Antibody variants against ribosomal protein uS11

Target, small ribosomal subunit protein uS11 of Listeria monocytogenes serovar 1/2a (residues unprefixed): MARKTNTRKRRVKKNIESGIAHIRSTFNNTIVMITDTHGNALAWSSAGSLGFKGSRKSTPFAAQMAAESAAKSAQEHGLKTLEVTVKGPGSGREAAIRALQAAGLEVTAIKDVTPVPHNGCRPPKRRRV

Starting antibody Fv (heavy chain H:, light chain L:, each numbered sequentially): VH: QVQLQESGPGLVKPSETLSLTCTVSGFSISSGMWHWVRQAPGKGLEWLGVILFNGNEKYNTPFTSRLTISVDTSKNQFSLKLSSVTAADTAVYYCARDGETPFSHWGQGTLVTVSS VL: EIVLTQSPDFQSVTPKEKVTITCRASQSVGSYLHWYQQKPDQSPKLLIKHASESMSGIPSRFSGSGSGTDFTLTINSLEAEDAATYYCQQSFYSPYTFGQGTKLEIK

In silico complex, binder last:
């Protein structure tokens, strides 16, 4: 009998208490990714990965399930508090944020990082100019 | 034409498990989300839970410890098991499809009576 | 959980009159609010989806309006066949919830 351990489950546990939830809401999907404070991924889910298809991927219910799934995974790492960043116009932002709170995670800030156009460009360069 | 048809025993004894199956014709089970809703005699509608074709499910809070919804894609069916039933679980049980249009198709409903 | 409160619980109405049924949500549900008709011993029938979109085959006397927390189903000229119980239901956030129902009787 082959002896297999649960090493894949134990190897993902990182004991990280604070992180950032990144919610990207588009017209055809909602993606929830939870990272540590340095941006390293801890967990993610999306409406597509859960089995939603077509226009159902952009519904508030699909966003709720994606956020719940990502939150459950992240809590296995000991996560307790989150900042939330949201990007995009989709209807699932509110549902996803609510789902994170309902999972028992303390949401300490919510930031909308949708890009704001500014003269179109930005290049960085003193070396060009 | 989409049709949903509930089947299962109409009488269940207290403390036993209520078990129902919904057979879907006219759509693939992968084309929607599949719900159970019940209605006690003379009362309103109560949502029990939902399942997607891949087995992902969500249950109403009071039922999380007693309710299992499952899907069998090869038979185009989904099922309900509700354990430890009491007289309060006597109701008409409906299966329903939630696609692009919420609850656009309902089964005819089946009365399940919980009695000794 | 989002509670949906309908008003009235019951109304006896003369044919040809206008009937208004309201549904108030305890939290915003956007436009993810739907109306069903249920006649005795029948399954619920979807009338209006997404607050105001009439389903195919529904008489034009039925209309829905509202968004957020306050929604209305209107029957502009009641007919005898409209005697039924009406439910609102939200699909914004799990658990899905129904209003308690509004029973309409003729006369």

All structures and mutation effects here come from computer prediction, not measurement.

1. L:S31 has no stable target contact, while L:F92 rests against P60, E94 and A95. Does L:S31→N + L:F92→Y sacrifice binding strength? Prediction: Yes, a great deal, so the starting design stays. L:N31 also lacks a stable contact. L:Y92 touches T59 and P60 and hydrogen-bonds to S91 and the F61 backbone. The antibody shifts, taking H:L52 off G51 and F52, which may explain the loss.

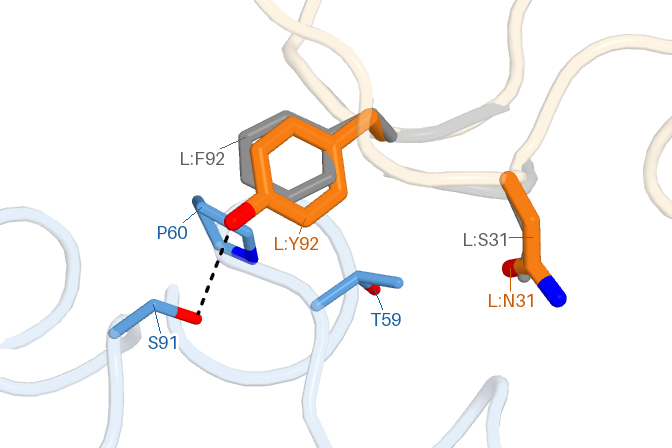
L:S31→N + L:F92→Y near T59, P60 and S91, with the old binder overlaid on the new pose, old side chains gray, new ones orange and target residues blue. Here and below, any dashes link polar atoms that lie close in one sampled model; the description keeps to bonds found in a majority of the models.

2. H:M33, in CDR-H1, touches F52 and F61, and L:F92, in CDR-L3, touches P60, E94 and A95. Does H:M33→E + L:F92→Y gain or lose affinity? Prediction: It gains affinity, and both mutations are kept. H:E33 retains F52 and forms a salt bridge with R56, while L:Y92 retains P60 and bonds backbone to backbone with F61. L:Y96 also hydrogen-bonds to R56. Pairing with this arginine plausibly helps, though neither mutation is tested alone.

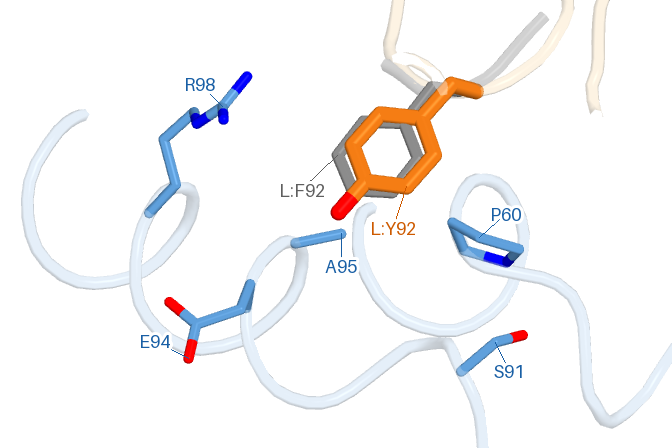
L:F92→Y near P60, E94 and A95.

3. H:N54, in CDR-H2, hydrogen-bonds to the backbone of S49 and L50. What does H:N54→F do to binding? Prediction: It weakens binding and is dropped. The ring lies against S49 and G51 but cannot replace the amide's hydrogen bonds, the likely cost.

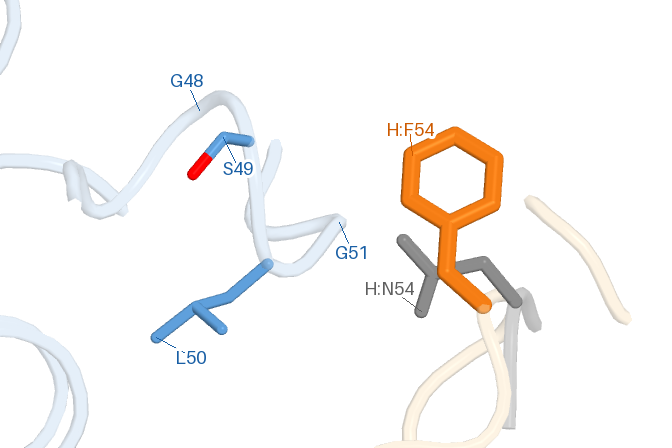
H:N54→F near S49, L50 and G51.

4. Nearby, H:N56 touches L50 and hydrogen-bonds to its backbone. Would H:N56→Y be preferred over the best design so far? Prediction: Yes, it binds slightly better and is kept. Tyrosine gives up the bond but spans L50 and M65, and covering these nonpolar side chains may just outweigh that loss.

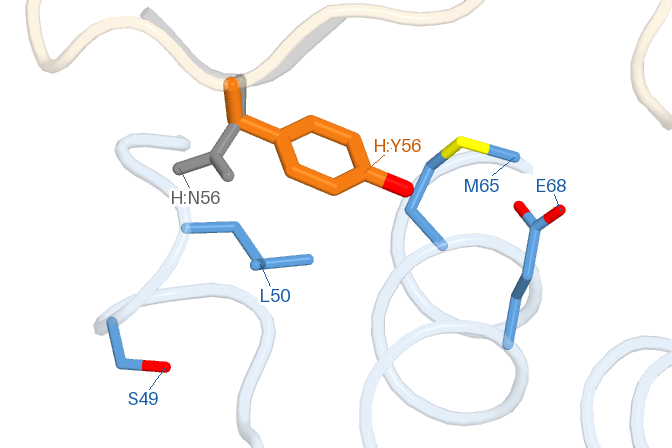
H:N56→Y near L50 and M65.

5. H:D98, in CDR-H3, forms a salt bridge with R56, and L:Y32, in CDR-L1, leans on P60. How does H:D98→Y + L:Y32→I affect binding? Prediction: Decline. It is steep, and the pair is dropped. No reliable arrangement of the complex emerges, so losing the charge pair, the ring beside P60 or both could be responsible.

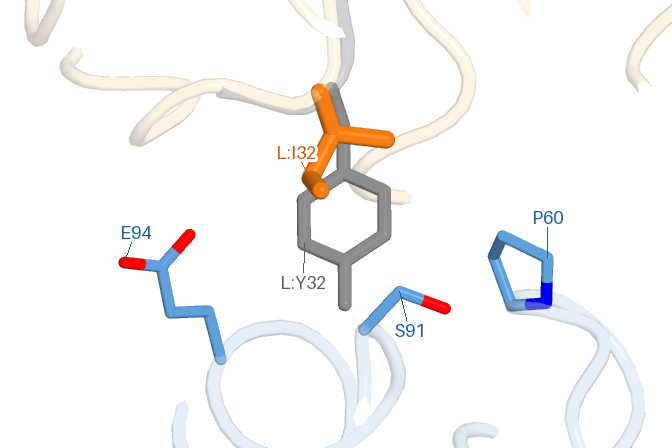
L:Y32→I with P60, S91 and E94, the old binder overlaid on the new pose.

6. H:Y56 covers L50 and M65. Does H:Y56→L sacrifice binding strength? Prediction: Yes, so tyrosine stays. Leucine reaches both residues and F52, but H:L52 loses L50 and H:N54 loses its bond to S49. An aromatic ring may seat this loop better than a branched side chain.

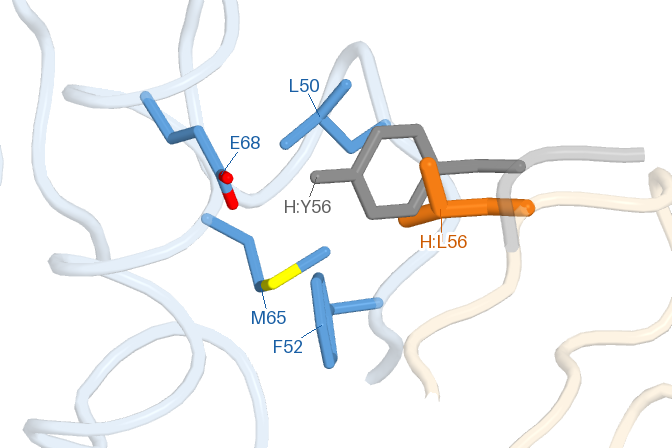
H:Y56→L near L50, F52 and M65.

7. In CDR-H2, H:F53 lies against G51 and K53, and H:Y56 against L50 and M65. Does H:F53→H + H:Y56→N gain or lose affinity? Prediction: It loses affinity and is dropped. H:H53 keeps its neighbors and adds a hydrogen bond to the G51 backbone, while H:N56 regains the L50 bond but leaves M65. Undoing trial 4 probably contributes, and histidine's share is uncertain.

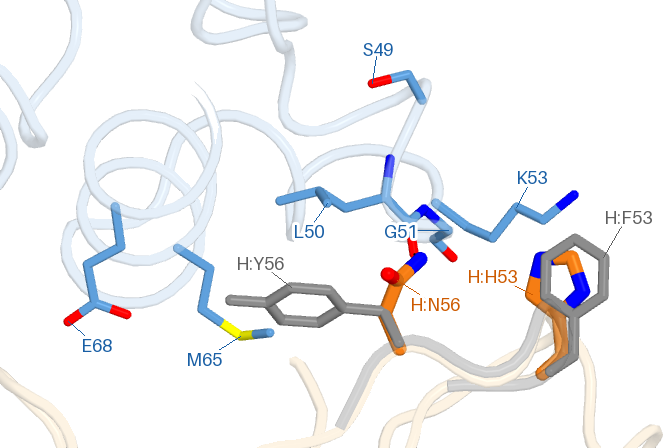
H:F53→H + H:Y56→N near L50, G51, K53 and M65.

8. L:S94, in CDR-L3, touches F61, and its backbone hydrogen-bonds to Q64. What does L:S94→G do to binding? Prediction: It strengthens binding and is kept. The Q64 bond needs no side chain and survives, while H:V50 and H:K58 now meet F61, although H:Y56 leaves M65. Glycine may let F61 settle closer to the heavy chain.

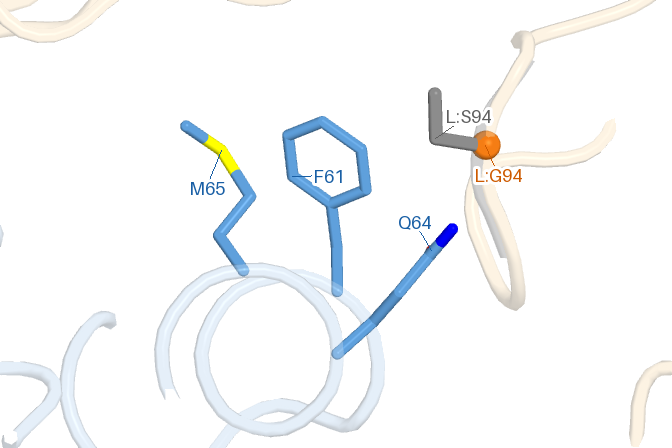
L:S94→G near F61, Q64 and M65.

9. H:E33 touches F52 and pairs with the charge of R56. Would H:E33→Y be preferred over the best design so far? Prediction: No, they bind about equally, so glutamate stays. Tyrosine lies against F52 and R56 and hydrogen-bonds to the K53 backbone, apparently compensating for the salt bridge.

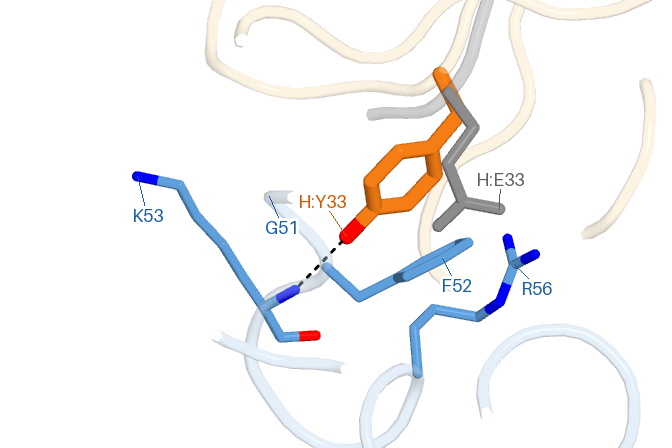
H:E33→Y near F52, K53 and R56.

10. H:E33 engages F52 and R56, while L:Y96, in CDR-L3, touches F61 and hydrogen-bonds to R56. How does H:E33→Y + L:Y96→M affect binding? Prediction: Decline, probably. Neither is kept. H:Y33 repeats its trial 9 contacts, and L:M96 keeps F61 but loses the R56 bond. Since H:E33→Y alone is neutral, the missing L:Y96 hydroxyl is a plausible cause.

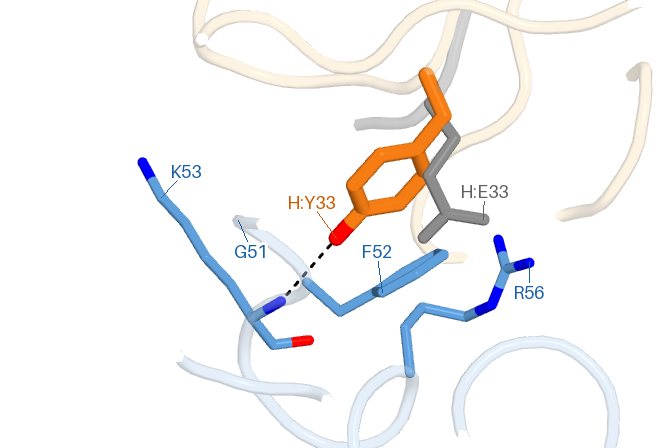
H:E33→Y near G51, F52, K53 and R56.

11. H:L52, in CDR-H2, nestles among L50, F52 and M65. L:Y93, in CDR-L3, touches Q64, A95 and R98 and hydrogen-bonds to the A99 backbone. Does H:L52→W + L:Y93→A sacrifice binding strength? Prediction: Yes, severely, and both are dropped. The modelled complex is too uncertain to supply contacts. Tryptophan may crowd its site, or alanine may leave a gap.

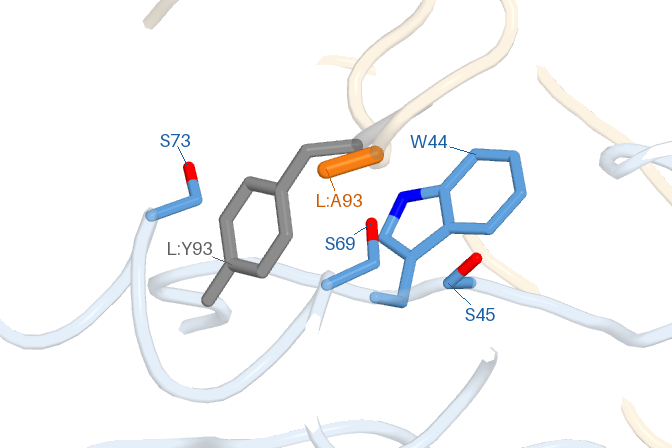
L:Y93→A with W44, S45, S69 and S73, the old binder overlaid on the new pose.

12. L:Y93 spans Q64, A95, R98 and A99. Does L:Y93→L gain or lose affinity? Prediction: Neither; affinity is roughly conserved, and tyrosine stays. Leucine meets P60, Q64 and A95, suggesting that nonpolar bulk can serve without the A99 bond.

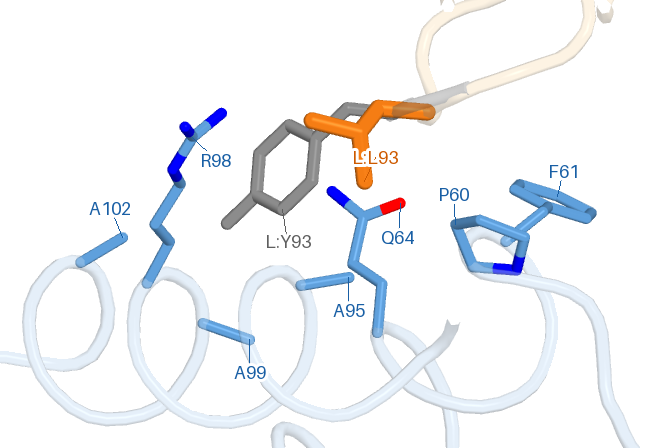
L:Y93→L near P60, Q64 and A95.

13. L:Y92 rests on P60 and bonds to the F61 backbone, while L:Y93 reaches Q64, A95, R98 and A99. What does L:Y92→I + L:Y93→D do to binding? Prediction: It greatly weakens binding and is dropped. The antibody cannot be placed with confidence. Burying aspartate's charge could be costly, or isoleucine could distort the loop, but the effects cannot be separated.

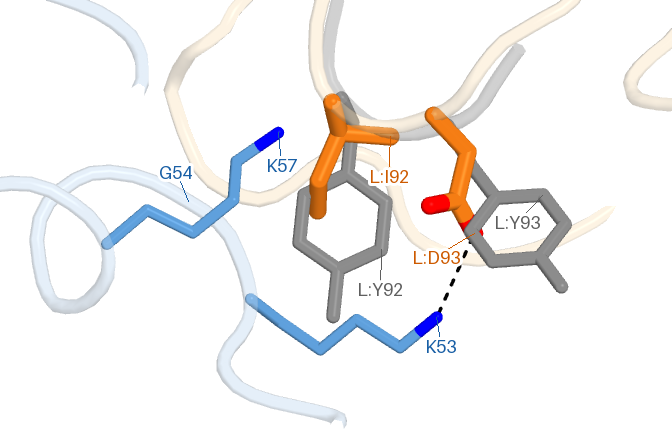
L:Y92→I + L:Y93→D with K53, G54 and K57, the old binder overlaid on the new pose.

14. H:Y56 now touches only L50. Would H:Y56→W be preferred over the best design so far? Prediction: No, neither binds noticeably better, so tyrosine stays. Tryptophan covers L50, M65, E68 and S69, but H:K58 leaves F61 and M65, and H:F53 leaves K53. The gains and losses may cancel.

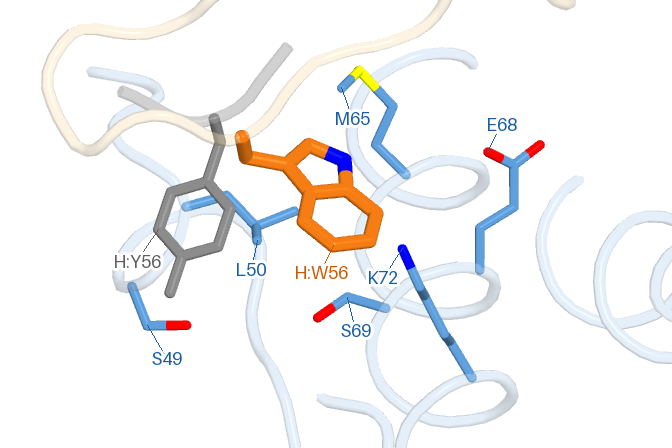
H:Y56→W near L50, M65, E68 and S69.

15. L:Y93 still contacts Q64, A95, R98 and A99. What consequence does L:Y93→I have for binding? Prediction: None. Tyrosine stays. Isoleucine touches only Q64 yet does about as well, suggesting that tyrosine's longer reach is dispensable.

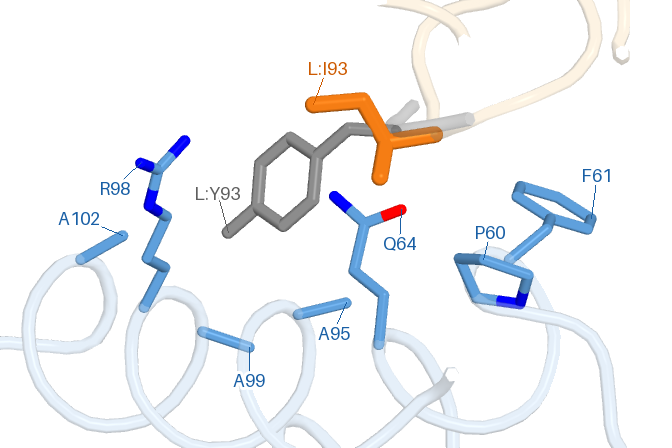
L:Y93→I near Q64, A95 and R98.

16. L:G94 hydrogen-bonds to Q64 through its backbone. Does L:G94→T sacrifice binding strength? Prediction: Yes, heavily, so glycine stays. Threonine keeps that bond, adds another to Q64 and presses on F61 and Q64, but CDR-H2 loses contacts with S49, L50 and K53. Its branched side chain may wedge the target away from the heavy chain.

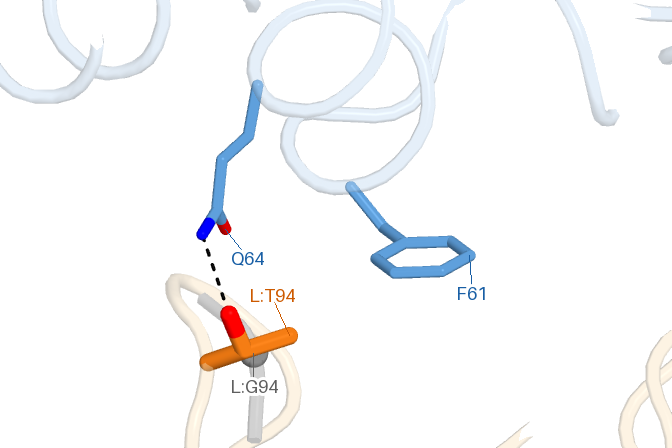
L:G94→T near F61 and Q64.

The best design overall carries H:M33→E + H:N56→Y + L:F92→Y + L:S94→G, has a confidently modelled interface and is predicted to bind far better than the start: VH: QVQLQESGPGLVKPSETLSLTCTVSGFSISSGEWHWVRQAPGKGLEWLGVILFNGYEKYNTPFTSRLTISVDTSKNQFSLKLSSVTAADTAVYYCARDGETPFSHWGQGTLVTVSS VL: EIVLTQSPDFQSVTPKEKVTITCRASQSVGSYLHWYQQKPDQSPKLLIKHASESMSGIPSRFSGSGSGTDFTLTINSLEAEDAATYYCQQSYYGPYTFGQGTKLEIK

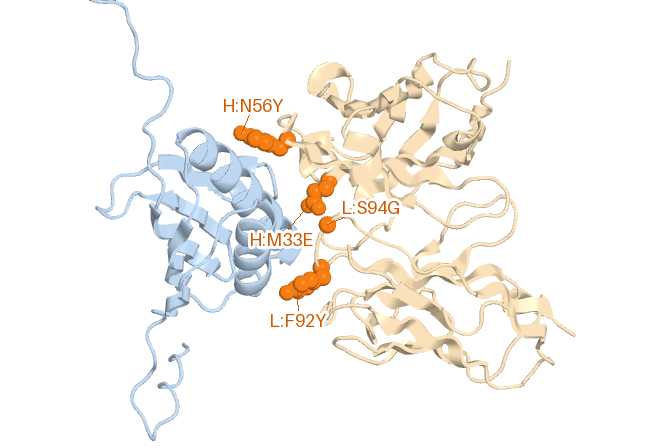
The final complex, with the target pale blue, the binder pale orange and side chains that differ from the start as orange spheres.

The predictions favor a binder that covers the target's nonpolar L50, F52, P60, F61 and M65 while offering R56 polar partners. H:E33, H:D98 and L:Y96 supply those partners, though tyrosine serves about equally at H:33. In CDR-H2, they favor asparagine at H:54 for backbone hydrogen bonds and tyrosine or tryptophan at H:56, alongside the nonpolar H:L52 and H:F53. In CDR-L3, where L:Y92 covers P60, they favor glycine at L:94 and accept tyrosine, leucine or isoleucine at L:93.

They disfavor threonine at L:94, phenylalanine at H:54, leucine at H:56 and probably methionine at L:96. Tryptophan at H:52, tyrosine at H:98, asparagine at L:31, isoleucine at L:32 or L:92, and alanine or aspartate at L:93 also warrant caution, although each fares badly as part of a pair and is untested alone. Extra local contacts are not expected to help when they cost contacts elsewhere.